Side-chain preferences of a minibinder against dihydroneopterin aldolase

The target was dihydroneopterin aldolase from Neisseriales, an enzyme of folate biosynthesis. The site was a mostly helical surface with adjoining loops, where charged and nonpolar side chains lay close together.

Target sequence: MQPQSHAASRTWEIVIDGLATQTVVGIYDYERAPQPVVIDAVLRYCHPGQPEDIAECLDYHRYCQVLCAYLESQPGTDLVEQLAINLLQLSFRRFPTLEQVDLTLFKPNAVEVARRVGVKVSWSRQDYQHWHDTRRADQGQPRAVAEQA

Starting binder, 94 residues: MTLEELARRLAGYTPADLPAAYRLRQEVLGEIARVEEKMDVLDNKKLREGKPFTPAEQAEYNALMDQYVYYHKALRIVRQTIARLEEEARRAAQ

In silico complex, binder last:
């Protein structure tokens, strides 16, 4: 049971249930073309809450557009786990009011006898910041050339 | 150019147009990078100043987000075209 904080009692959660799109994910030859994927997400964000606070609400329509546009255009990702992490990074980078994202990425056609199979990953903003700090340390120390896309 | 106009133009491409399609992909990737850089400048300014966006800054950020979505949708069309043309080239070489 997580401790309740004053910030958590003043937050909103947006539930995204069954966001359907297509992406290239997986290592098999037949997975080199787009396949259906489904996203469930819970987005927790801080609402500053005063007059005109509609302008400061999380724009869930734009959030869904951003995720789908990214997924439909990315060149291909071998692991569903990595793709889920990429979506978390995109979420926190582009929506700075997010405090927590619980994300499940399903491949509904991955196992014929299962309705759908997926990975679930949850990050706080602190988890996102730690991931970024780790990457900055690696990039700032060695002179090794990393391929940037 | 609208996404519909882009799709119509690229639908007429043949494998001889692959070099142009590759160049277009790089151009679109470059535009995405420029949009991301502009959004990062605004995000870094907000972080540095510890204040929410002004209405003008929020409007700019929203417009950049719309461009991000547009260029990613364009990228999808270009990548789908490249995949089609590469398959056509493979079949012609059989």
């Amino acid at each position: 049971m997580q401790p309740q904080s004053h910030a958590a009692s003043r937050t909103w959660e947006i539930v995204i249930d069954g966001l359907a799109t297509q992406t290239v994910v997986g290592i098999y030859d037949y997975e080199r073309a787009p396949q259906p994927v489904v996203i469930d997400a819970v987005l927790r964000y801080c609402h500053p809450g005063q007059p005109e606070d509609i302008a400061e609400c999380l724009d869930y329509h734009r959030y869904c557009q951003v995720l789908c546009a990214y997924l439909e255009s990315q060149p291909g990702t071998d692991l569903v786990e990595q793709l889920a992490i990429n979506l978390l990074q995109l979420s926190f980078r582009r929506f700075p009011t997010l405090e927590q994202v619980d994300l499940t990425l399903f491949k509904p056609n991955a196992v014929e006898v299962a309705r759908r199979v997926g990975v679930k990953v949850s990050w706080s903003r602190q988890d996102y910041q730690h991931w970024h700090d780790t990457r900055r340390a690696d990039q700032g120390q060695p002179r090794a050339v990393a391929e940037q896309a | 150019m609208t996404l519909e106009e882009l799709a119509r133009r690229l639908a007429g491409y043949t494998p001889a147009d692959l070099p142009a399609a590759y160049r277009l992909r790089q151009e679109v990737l470059g535009e995405i990078a420029r949009v991301e850089e502009k959004m990062d400048v605004l995000d870094n300014k907000k972080l540095r100043e510890g204040k929410p966006f002004t209405p003008a800054e929020q409007a700019e950020y929203n417009a950049l987000m719309d461009q991000y979505v547009y260029y990613h949708k364009a990228l999808r069309i270009v990548r789908q075209t490249i995949a089609r043309l590469e398959e056509e080239a493979r079949r012609a070489a059989q």

All structures and binding effects here came from computation, not experiment.

At the start, the binder's second helix presented acidic residues to target Arg93 and Arg94, while its third helix ran along the target from Arg62 to Pro75. Each mutant was compared with the parent sequence, meaning the best design up to that point.

1. D40Y ranked far lower than the starting binder. In helix 2, Asp40 had formed salt bridges with target Arg93 and Arg94, whereas tyrosine only grazed target Arg143. Binder Asp43 also lost its bridge to Arg94, although binder Glu36 gained one. A bulky, neutral ring was probably a poor substitute for a carboxylate serving two arginines.

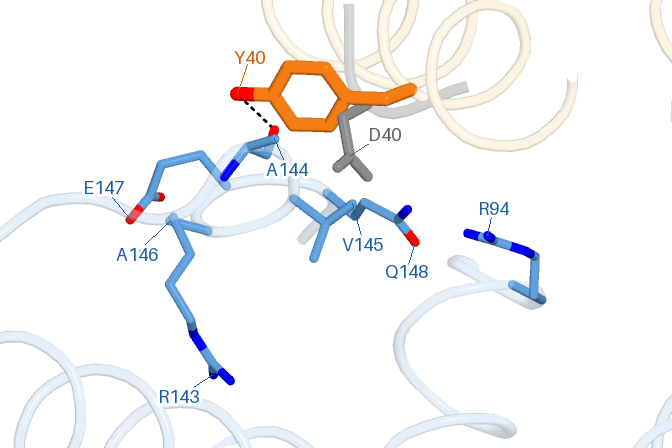
D40Y near target Arg94 and Arg143, with the old side chain gray, the new one orange and target residues blue. Only one of the repeated predictions is pictured each time, with dashes for its possible hydrogen bonds; the discussion ignores those that don't recur across predictions.

2. R76A was predicted to stabilize the complex and became the parent sequence. Arg76, in helix 3, had rested against target Glu72 and Ser73 and paired with the glutamate's charge. Alanine still touched both, and binder Lys73 took over the salt bridge. A methyl group apparently sufficed here when a neighbor could supply the charge.

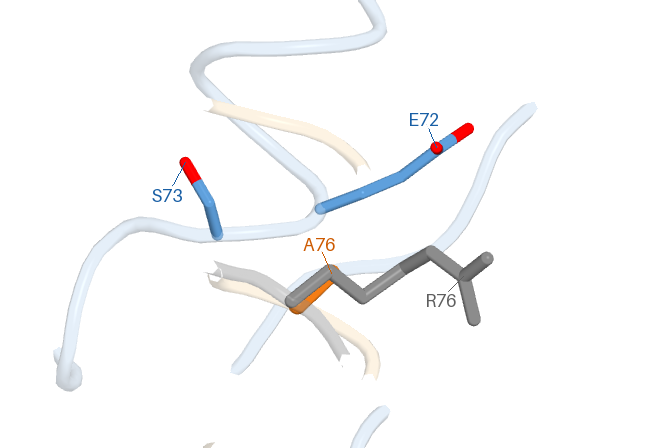
R76A beside target Glu72 and Ser73.

3. With V69P, the design ranked far lower. Valine in helix 3 had packed against target Gln65 and Val66, but proline barely reached target Ala69, and several contacts elsewhere rearranged. Proline lacks the amide hydrogen needed for helical hydrogen bonding, so it likely disturbed the helix as well as giving up the packing.

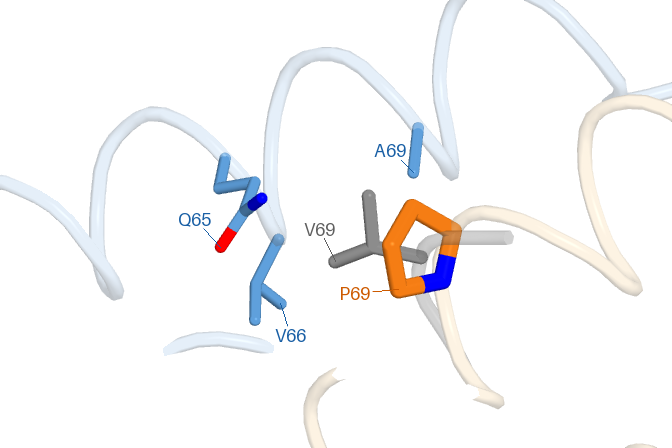
V69P with target Gln65, Val66 and Ala69.

4. H72M+R79F left the ranking about unchanged and was not kept. In helix 3, methionine traded histidine's hydrogen bond to target Ser73 for packing across target Val66, Ala69 and Tyr70. Phenylalanine retained arginine's contact with target Pro75 but lost its hydrogen bond to the Ser73 backbone. The added nonpolar contact may have offset the polar losses, though the two mutations could not be judged separately.

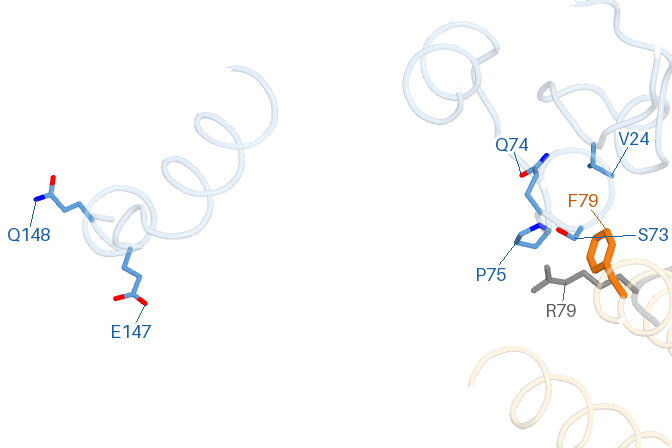
R79F near target Ser73, Gln74 and Pro75.

5. A76Q was predicted to destabilize the complex. Glutamine touched target Glu72 and Ser73 just as alanine had, but the bridge from binder Lys73 to Glu72 disappeared. As with the original arginine, a long side chain here may have crowded the lysine away from its partner. Alanine stayed.

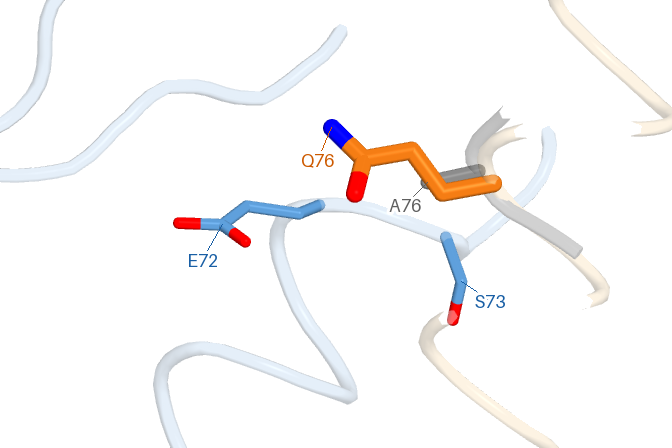
A76Q beside target Glu72 and Ser73.

6. Y68W+A76R ranked about level with the parent sequence, which was retained. In helix 3, tryptophan extended tyrosine's contact with target Val66 to include Tyr70 and Leu90. The restored Arg76 again displaced binder Lys73 as the partner of target Glu72. Since arginine had ranked below alanine at this position, the tie suggested that the larger ring made up the difference.

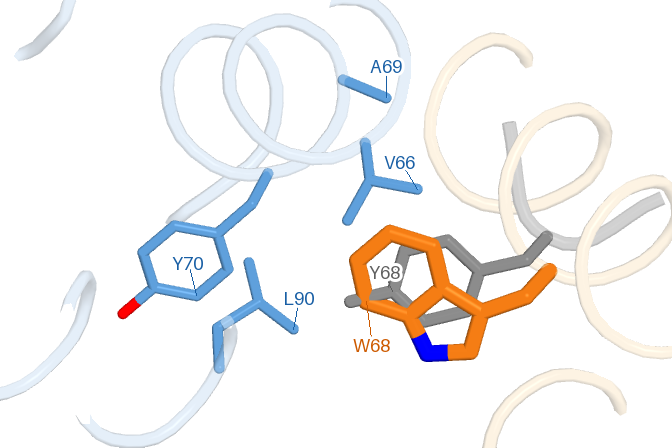
Y68W among target Val66, Ala69, Tyr70 and Leu90.

7. R25F+L75Q was predicted to destabilize the complex greatly. Arg25 in helix 2 had only brushed target Ala149, and phenylalanine found no lasting partner. In helix 3, Gln75 lay against target Ser73 as leucine had. The contacts did not explain so large a drop, and neither mutation could be singled out.

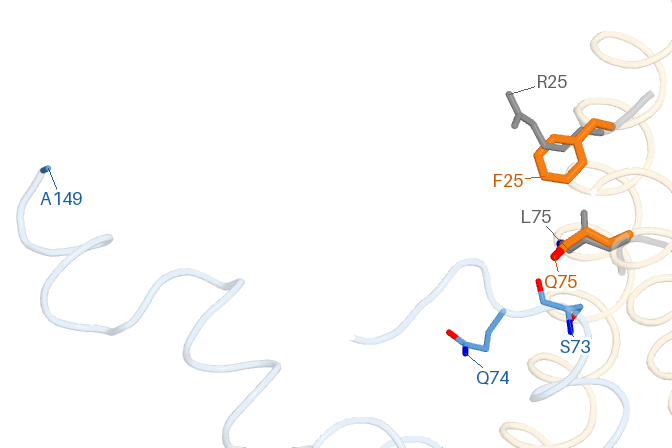
R25F and L75Q with target Ser73, Gln74 and Ala149.

8. The M39Y mutant ranked lower. Both side chains packed against target Arg94 from helix 2, but with tyrosine that arginine lost its salt bridge to binder Asp40 and its contact with binder Met65. New interactions, including a bridge from binder Glu36 to Arg94, evidently did not compensate. Flexible methionine may have accommodated the arginine better than a rigid ring could.

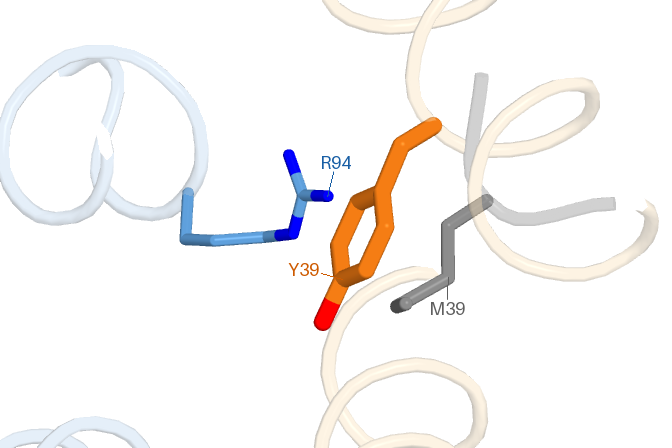
M39Y next to target Arg94.

9. R79N+Q80L made little difference to the ranking and was set aside. Asparagine preserved the hydrogen bond to the backbone of target Ser73 but gave up arginine's contact with target Pro75. Next along helix 3, leucine reached target Pro34, where glutamine had held no stable contact. Either both changes mattered little or their effects cancelled.

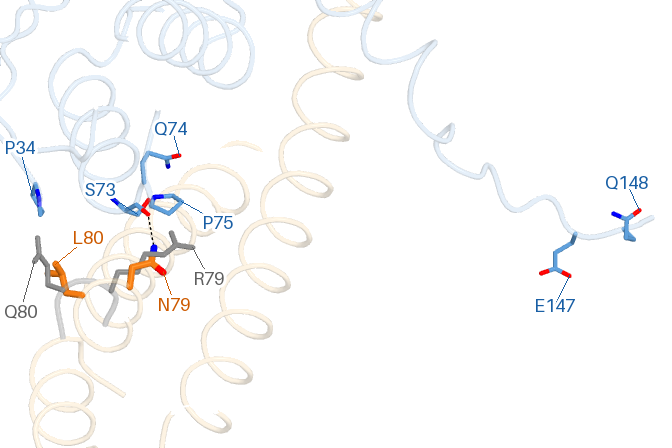
R79N and Q80L with target Pro34, Ser73 and Pro75.

10. For Q26G+D66S, predicted stability was about the same, so the parent sequence stood. Position 26 in helix 2 had no persistent target contact with either residue. In helix 3, serine removed the salt bridge from Asp66 to target Arg62. That bridge therefore seemed dispensable, at least in this pairing.

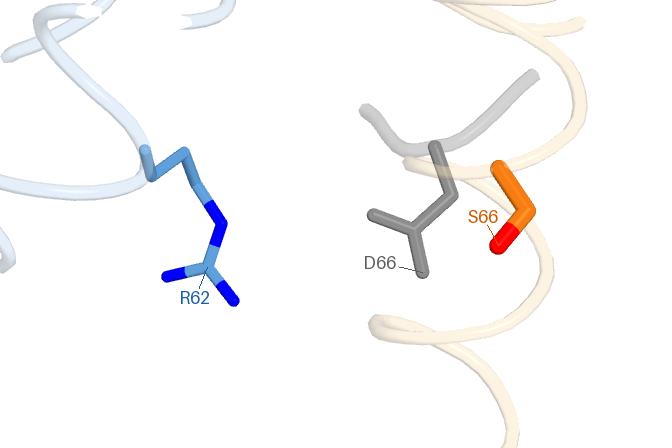
D66S opposite target Arg62.

11. Y68W+K73R ranked higher, and both mutations were carried forward. Tryptophan again covered target Val66, Tyr70 and Leu90, where tyrosine had reached only Val66, this time with binder Ala76 in place. Arg73, also in helix 3, kept lysine's bridge to target Glu72 and added packing against target Ala69. Together with mutant 6, this pointed to a benefit from covering the nonpolar patch more fully, while the arginine's own share remained unknown.

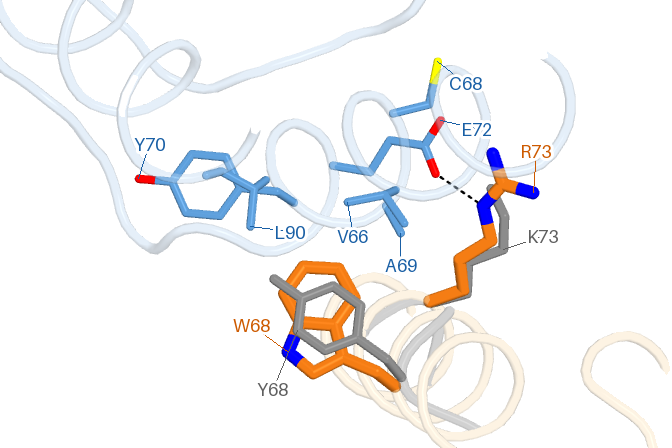
Y68W and K73R with target Val66, Ala69, Tyr70, Glu72 and Leu90.

12. R79K ranked below the parent sequence. Lysine kept the positive charge and the hydrogen bond to the backbone of target Ser73, but lost contact with target Pro75. The binder also shifted on the target, and its Asp40 no longer bridged to target Arg94. Asparagine had lost the Pro75 contact in mutant 9 without a net penalty, so the wider shift may have mattered more.

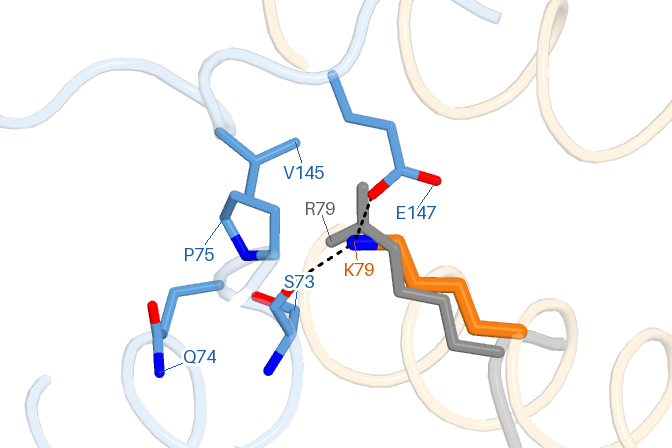
R79K near target Ser73, Pro75 and Glu147.

13. D40Y+N62D was predicted to destabilize the complex. Tyrosine again forfeited the bridges to target Arg93 and Arg94, with no steady contact in return. In helix 3, Asp62 added a salt bridge to the packing that asparagine had made with target Arg62. Mutant 1 made tyrosine the likely cause of the drop. The penalty was smaller here, but the parent sequence had changed too, so N62D could not be credited.

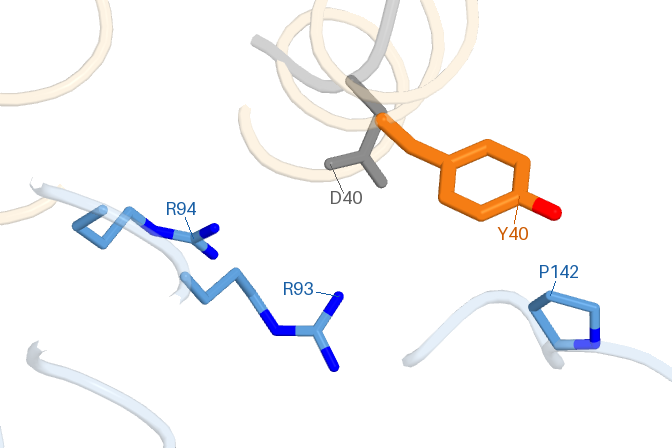
D40Y with target Arg93, Arg94 and Pro142.

14. D43A ranked higher and became the parent sequence. This helix 2 position exchanged a salt bridge with target Arg94 for packing against target Pro96. Binder Leu47 gained contacts with Pro96 and target Arg125, and binder Glu36 paired with target Arg93. With binder Asp40 already serving Arg94, a small, helix-favoring residue probably offered more than a second carboxylate by letting the helix settle against the loop.

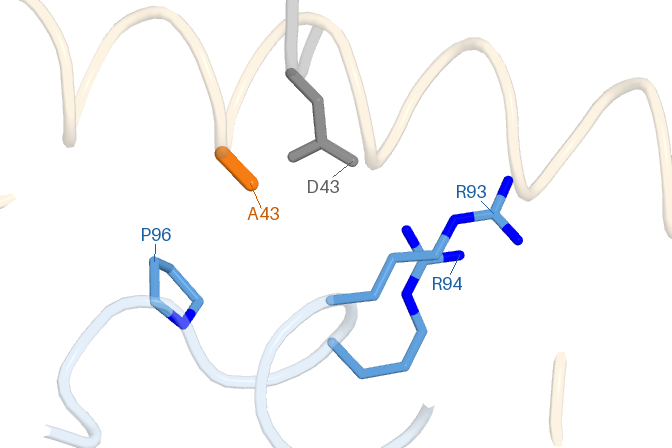
D43A near target Arg93, Arg94 and Pro96.

15. N62D alone was predicted to be roughly neutral and was not adopted. Asparagine's packing against target Arg62 gave way to a backbone hydrogen bond, without the salt bridge seen in mutant 13. Binder Tyr61 lost its packing against target Arg94, as did binder Val69 against target Gln65 and Val66. Extra negative charge near Arg62 appeared to bring no net benefit.

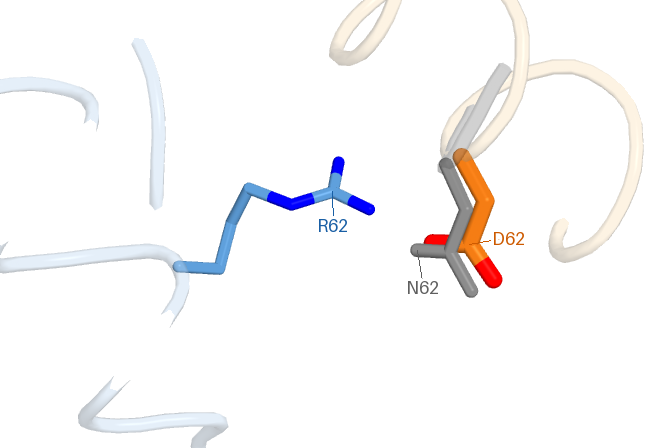
N62D beside target Arg62.

The best design overall was mutant 14, which carried D43A+Y68W+K73R+A76 from the successive parents, the last of these being the R76A mutation. It ranked far higher than the start, and its interface was predicted with confidence.

Final sequence: MTLEELARRLAGYTPADLPAAYRLRQEVLGEIARVEEKMDVLANKKLREGKPFTPAEQAEYNALMDQWVYYHRALAIVRQTIARLEEEARRAAQ

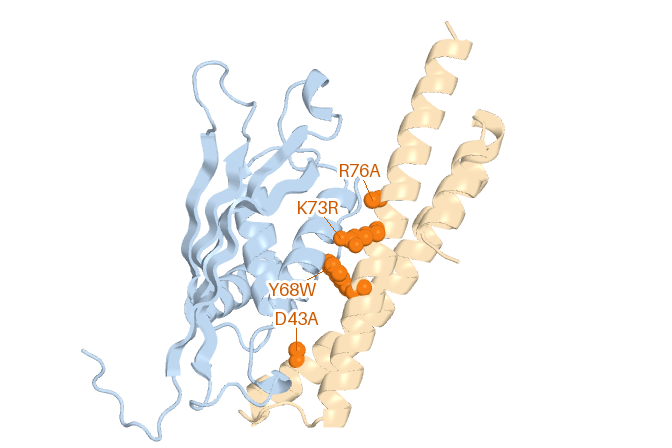
The final complex, with the target pale blue, the binder pale orange and side chains that differ from the start as orange spheres.

On binder helix 2, the predictions favored aspartate at 40 to engage target Arg93 and Arg94, flexible methionine at 39, and a small alanine at 43 against target Pro96. On helix 3, they favored tryptophan at 68 over target Val66, Tyr70 and Leu90, with valine beside it at 69 and alanine at 76. A positive residue at binder position 73 accompanied these gains, although its bridge to target Glu72 was absent from the final model. Arginine was preferred to lysine at 79, while charge pairing with target Arg62 seemed to matter little. The changes to avoid were tyrosine at 39 or 40, proline at 69, long side chains at 76, and the R25F+L75Q combination.